The starting design was a helical minibinder of 63 residues, directed against a transcription regulator PadR N-terminal domain-containing protein. It sat with its second and third helices across the target's helices and strands.

Target sequence: MSKSDDKGYNTHPNGDSTDAQLVSHELQEFADLTAFQRDILQILSNEDDQEAYGLRTKRQLETLYGAEVNHGRLYPNLDQLVEEGLIAKSELDKRTNNYALTELAAELLDQRRAWERGEE

Starting binder: QEYLSDKELLELIAEMARAAIAVDKERFYETRRIFFRSSEDKKLANKIIIAYRELYRKAKRLQ

Here is the predicted structure of the unmutated complex.
Amino acid sequence: MSKSDDKGYNTHPNGDSTDAQLVSHELQEFADLTAFQRDILQILSNEDDQEAYGLRTKRQLETLYGAEVNHGRLYPNLDQLVEEGLIAKSELDKRTNNYALTELAAELLDQRRAWERGEE
Amino acid sequence: QEYLSDKELLELIAEMARAAIAVDKERFYETRRIFFRSSEDKKLANKIIIAYRELYRKAKRLQ
């Protein structure tokens, strides 16, 4: 009989009062991204409208890495992020696509940044 | 975090559409951010926002 009730004490032994705005499947998909894919999302998140053409994205990645990023690496990764709903692709003309961060990705990035700072 | 009711979410969608058609960038981005945060079904909300982003882009080209 153990349970004497109130220990007058810490009144709320909180489990994590987690703000579960995102389902765990989306968090899992985000955790499975490569560093390159997360860098793409970060670059787009830093743009004024959270969007950029593929060429601008390429140049921003090259600035970050101090090295060339070729088309054959970049565009399949952009397409995978589109497939996962983390960026949105819009055709401007036959050779030019705009890529925009989705609200899902922005929220996942914010949660990741908070976790990295220890804020939760 | 309290999510909004379906009725309230439909009102936000209507506001997002009006902002998109008016090509009001600040209002469009703010309304979609509120809509996403207020929606429990994040995958569905995300898909809806993507569709209205295309409406915004189409409206912008017609200016």

The binder's Phe36, Asn46, Ile49 and Ile50 gathered around target residues Thr102 to Leu104, while its Lys25, Arg32, Lys43 and Arg53 formed salt bridges with the acidic surface. All structures and outcomes described here were computed, not measured. Each design was made from, and compared with, the best so far, called the parent.

The first design changed tyrosine 29 to lysine and asparagine 46 to alanine. Tyr29 had grazed target Asp49, and Asn46 had hydrogen-bonded to the target backbone at Gly85 and Leu104. The pair was predicted to impair binding severely, and no reliable pose emerged. Either mutation could have been responsible.

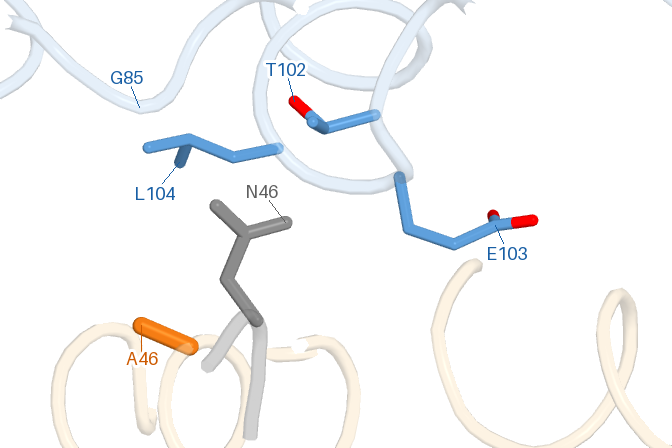
Asparagine 46 to alanine, overlaid on the parent's pose near target Gly85 and Leu104, with the old side chain gray, the new orange and target residues blue. These views use one predicted model apiece and draw its polar contacts as dashes; the text counts only contacts that most of the models share.

Next came lysine 47 to arginine, arginine 53 to tyrosine and arginine 57 to glutamine. Lys47 had no steady partner, Arg53 had paired with target Glu51, and both arginines had touched target Ser90. This design ranked higher and became the parent. In a shifted pose, Tyr53 hydrogen-bonded to target Glu51 and Asn98 and lay against Ala88 and Ala100, whose small side chains probably suited a flat ring. Gln57 still met target Ser90 and Arg47 stayed free, though no mutation's effect was isolated.

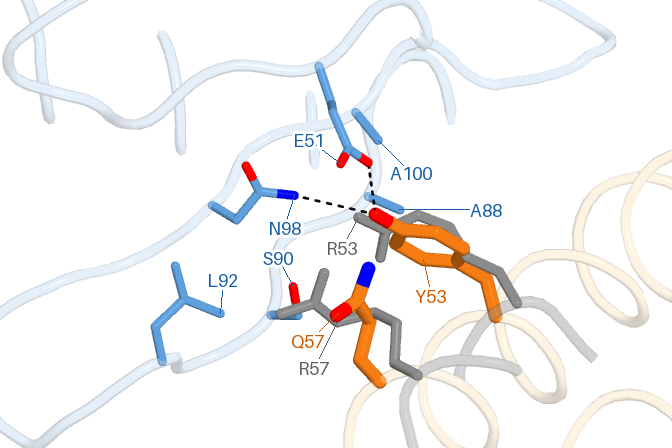
Arginine 53 to tyrosine and arginine 57 to glutamine, with target Glu51, Ala88, Ser90 and Asn98.

On the second helix, arginine 32 was changed to lysine and phenylalanine 36 to tyrosine. Arg32 had paired with target Glu103, and Phe36 had rested on target Glu103, Leu104 and Glu107. Computed binding went up, and both mutations were carried forward. Lys32 preserved the salt bridge, while Tyr36 kept the ring contacts and added a hydrogen bond to target Glu107, a possible source of the gain.

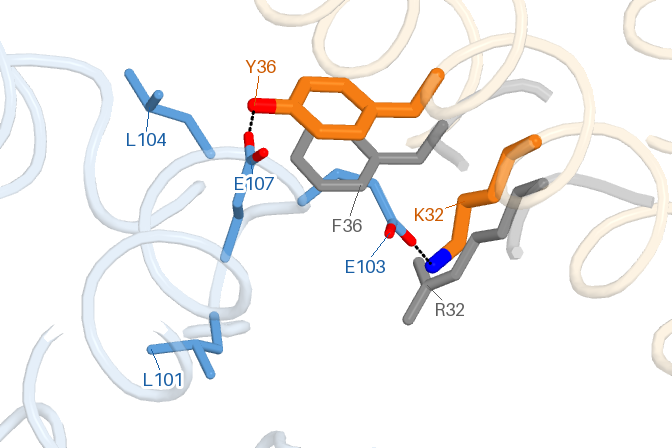
Phenylalanine 36 to tyrosine and arginine 32 to lysine, with target Glu103, Leu104 and Glu107.

Another design combined glutamate 2 to arginine, lysine 43 to arginine and isoleucine 49 to glutamate. Glu2 had no lasting contact, Lys43 had met target Glu26 and Glu29, and Ile49 had leaned on target Glu103. The predicted effect was neutral, so the parent stayed. Glu49 hydrogen-bonded to the backbone of target Glu103 but approached its negative charge. Arg43 lost the salt bridge to target Glu29, and Asn46 its bond to target Leu104, so gains and losses may have cancelled.

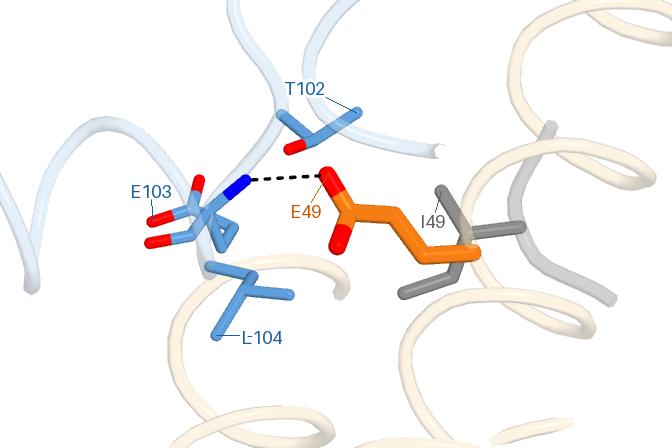
Isoleucine 49 to glutamate, with target Thr102, Glu103 and Leu104.

Lysine 43 to arginine and isoleucine 49 to glutamate were then joined by tyrosine 36 to phenylalanine, removing the hydroxyl that had reached target Glu107. The design ranked about level with the parent and was set aside. Glu49 behaved as before, and Arg43 now paired with target Glu26. The hydroxyl appeared dispensable in this setting.

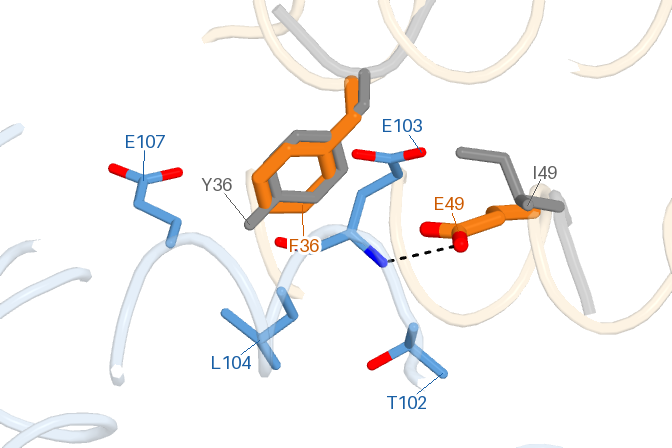
Tyrosine 36 to phenylalanine and isoleucine 49 to glutamate, with target Thr102, Glu103 and Glu107.

The following design changed arginine 33 to tyrosine, lysine 42 to glycine and glutamine 57 to isoleucine. Arg33 and Lys42 had brushed target Glu103 and Glu107 respectively, and Gln57 had rested on target Ser90. It was predicted to bind much worse. The pose shifted, although Tyr33 and Ile57 kept similar contacts. Gly42 had none, and its flexibility may have loosened the third helix.

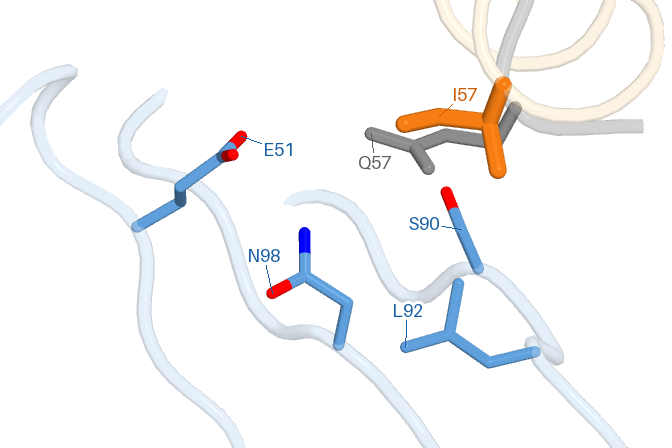
Glutamine 57 to isoleucine, with target Ser90 and Leu92.

Alanine 14 to glycine, tyrosine 36 to phenylalanine and asparagine 46 to serine came together. Ala14 lay off the interface, whereas Tyr36 and Asn46 both touched target Leu104. Computed binding fell sharply, leaving no dependable pose. Glycine might have destabilized the first helix, but its effect could not be separated from the others.

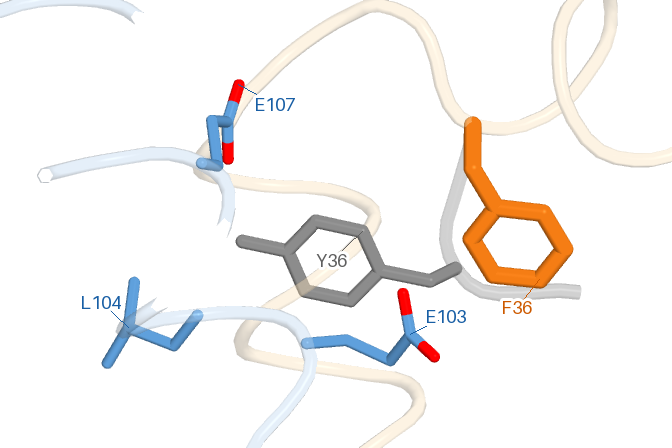
Tyrosine 36 to phenylalanine, overlaid on the parent's pose near target Leu104 and Glu107.

A further design took lysine 32 to arginine, tyrosine 36 to phenylalanine and tyrosine 53 to alanine. Lys32 and Tyr36 had contacted target Glu103, and Tyr53 had covered target Ala88 and Ala100. It ranked far lower and could not be placed with confidence. Since Arg32 and Phe36 had served together in an earlier parent, the loss pointed to the removal of Tyr53's ring and hydroxyl.

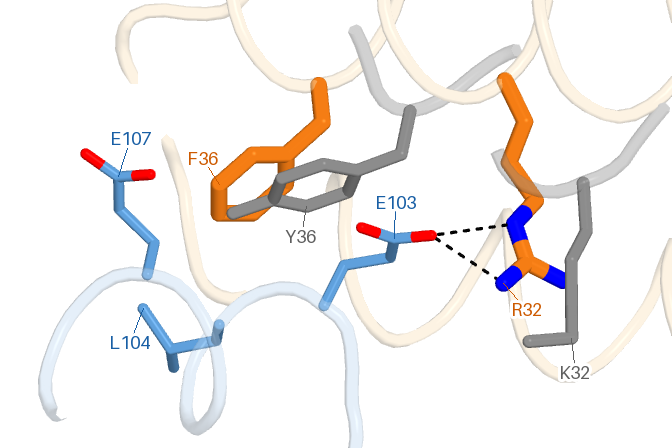
Tyrosine 36 to phenylalanine and lysine 32 to arginine, with target Glu103 and Glu107.

Tyrosine 3 to phenylalanine was tried with glutamate 54 to isoleucine and glutamine 57 to leucine. Tyr3 had no regular partner, Glu54 had skimmed target Lys89, and Gln57 had met target Ser90. The predicted effect was strongly negative, with the pose uncertain. This edge may prefer polar side chains, though such sparse contacts explained little.

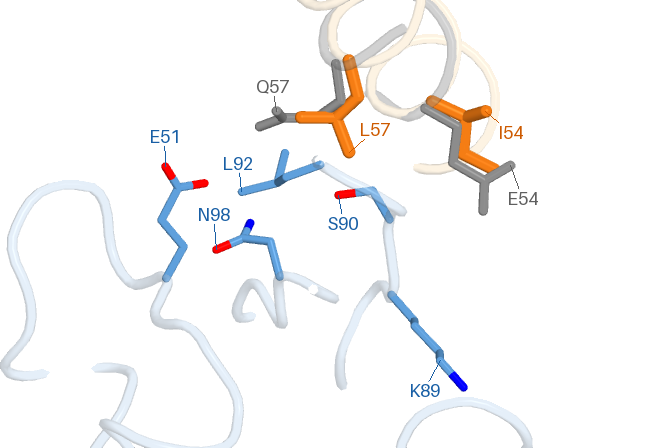
Glutamine 57 to leucine and glutamate 54 to isoleucine, overlaid on the parent's pose near target Lys89 and Ser90.

Tyrosine 29 and lysine 42 were each changed to leucine. In this parent, Tyr29 lay against target Asp49 and hydrogen-bonded to target Glu51, while Lys42 grazed target Glu107. The mutations were predicted to impair binding greatly, and gave no trustworthy pose. Leucine offers neither a hydroxyl nor a positive charge, so either replacement may have suited these acidic neighbours poorly.

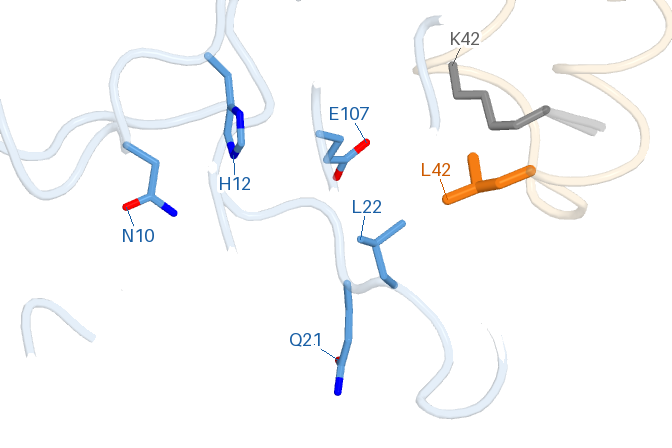
Lysine 42 to leucine, with target Gln21, Leu22 and Glu107.

Isoleucine 50 to valine and tyrosine 53 to glutamate altered two residues that shared target Ala88. Computed binding went down steeply, and the arrangement was unresolved. Glu53 would lack the ring and might repel target Glu51, while the shorter Val50 might fill its site less well.

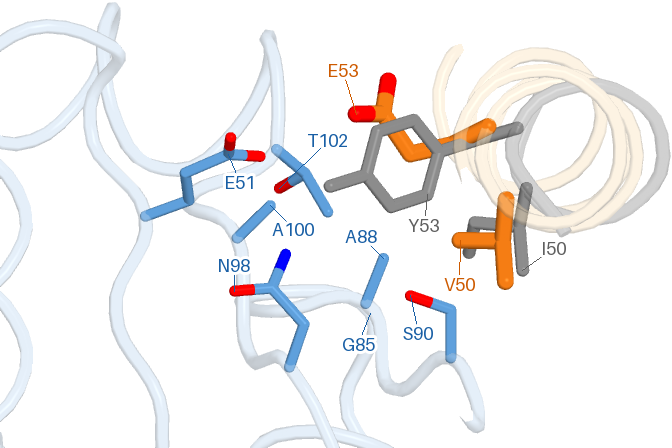
Tyrosine 53 to glutamate and isoleucine 50 to valine, with target Glu51, Ala88 and Thr102.

The next mutations were asparagine 46 to glutamate and isoleucine 49 to tyrosine. Asn46 had contacted target Gly85 and Leu104, and Ile49 target Glu103. The design ranked much lower, without a credible pose. Both replacements were larger and may have crowded a close approach to the target backbone.

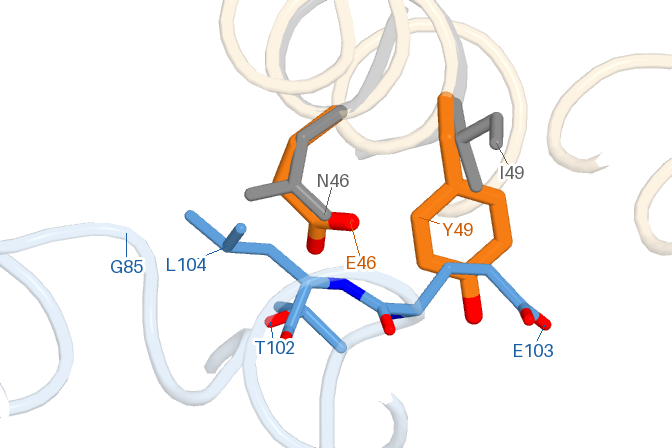
Asparagine 46 to glutamate and isoleucine 49 to tyrosine, overlaid on the parent's pose near target Gly85, Glu103 and Leu104.

Glutamate 40 to asparagine accompanied lysine 43 to serine and isoleucine 50 to asparagine. Glu40 had no stable contact, Lys43 had paired with target Glu29, and Ile50 had sat on target Ala88 and Thr102. This design was predicted to bind far worse. Ser43 lost the salt bridge, Asn50 no longer reached target Thr102, and Tyr53 came away from target Ala88. Weaker charge pairing and poorer nonpolar packing probably both contributed.

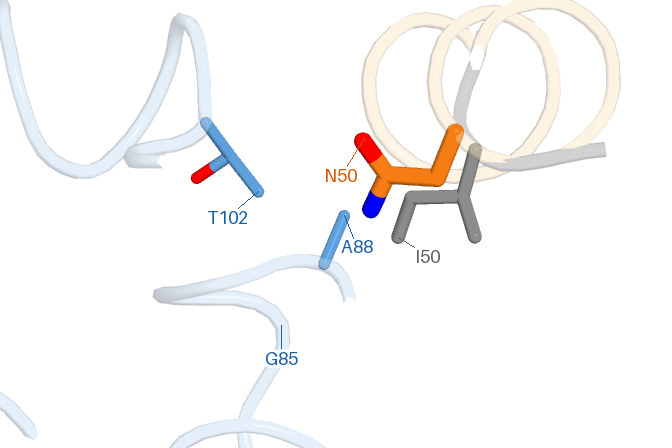
Isoleucine 50 to asparagine, with target Gly85, Ala88 and Thr102.

Tyrosine 36 to phenylalanine, asparagine 46 to alanine and isoleucine 49 to glutamate were then combined. The old residues had touched target Glu107, Gly85 and Glu103 respectively, the first two through hydrogen bonds. The combination was predicted to improve binding and became the parent. Phe36 kept the ring contacts, Ala46 nestled against target Gly85 and Leu104, and Glu49 and Lys43 bonded to the target backbone at Glu103 and Glu84 respectively. Phe36 with Glu49 had been neutral alongside Arg43 and Asn46, suggesting that the smaller Ala46, the retained Lys43, or both allowed a better fit.

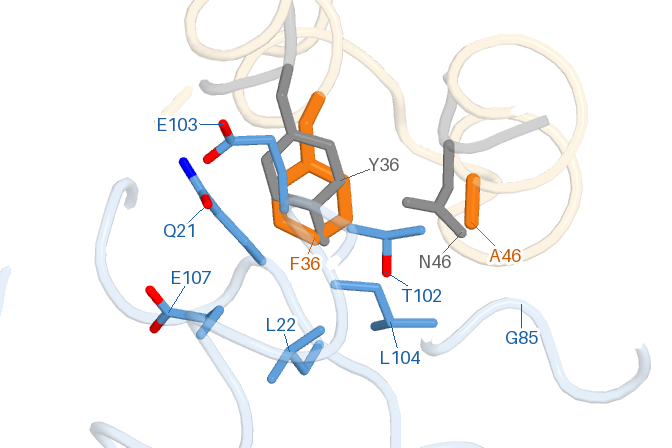
Tyrosine 36 to phenylalanine and asparagine 46 to alanine, with target Gly85, Leu104 and Glu107.

From this parent came lysine 32 to asparagine, phenylalanine 36 to lysine and arginine 37 to lysine. Lys32 had paired with target Glu103, Phe36 had covered target Leu104, and Arg37 had no steady contact. The predicted effect was large and negative, with no convincing pose. Removing a salt bridge and an aromatic surface together probably undermined the second helix's hold.

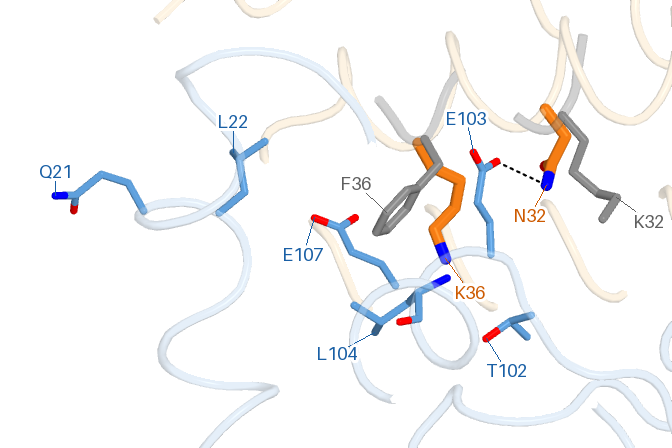
Phenylalanine 36 to lysine and lysine 32 to asparagine, with target Glu103, Leu104 and Glu107.

Another design changed lysine 42 to glutamate, lysine 43 to isoleucine and glutamine 57 to lysine. Lys42 had brushed target Glu26 and Leu104, Lys43 had engaged target Glu26, Glu29 and Glu84, and Gln57 had touched target Ser90. It ranked lower. Lys57 gained a salt bridge to target Glu51, and Glu42 a hydrogen bond to target His25. However, Glu42 sat near the like charges of target Glu26 and Glu29, and Ile43 lost the lysine's polar contacts, which likely outweighed those gains.

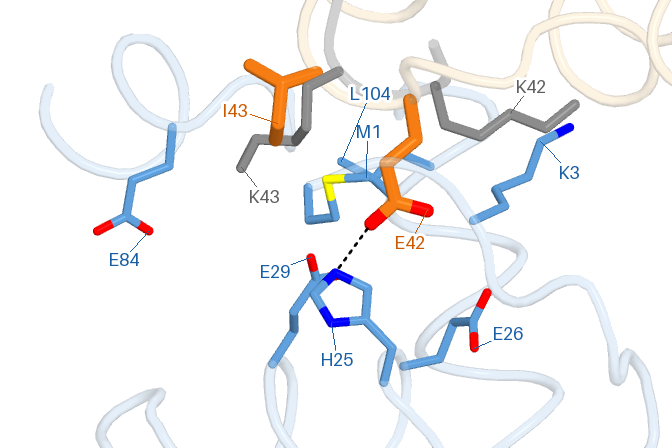
Lysine 42 to glutamate and lysine 43 to isoleucine, with target His25, Glu26, Glu29 and Glu84.

The best design overall was the one that brought together Phe36, Ala46 and Glu49, having inherited Lys32, Arg47, Tyr53 and Gln57. It was predicted to bind far better than the start, with a confidently modelled interface.

Final binder: QEYLSDKELLELIAEMARAAIAVDKERFYETKRIFFRSSEDKKLAARIEIAYYELYQKAKRLQ

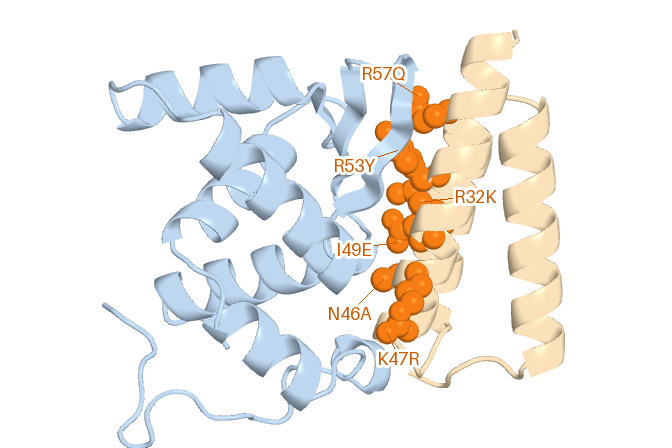
The final complex, with the target pale blue, the binder pale orange and side chains that differ from the start as orange spheres.

The predictions favored aromatic rings at two binder positions: phenylalanine or tyrosine at 36, over target Leu104, and tyrosine at 53, covering target Ala88 and Ala100 while bonding to Glu51 and Asn98. Between them, they favored nonpolar Ile50 and, in combination, a small Ala46 with Glu49 reaching the target backbone. Around this centre, the binder's Lys25, Lys32 and Lys43 matched target Asp49, Glu103 and Glu29. Losing the ring at 53 was the clearest thing to avoid. Less certainly, because the mutations came in groups, the predictions also disfavored replacing Tyr29, lysine at 36, acid at 42, added bulk at 46 and 49, asparagine at 50, hydrophobic residues at 54 and 57, and glycine within the helices.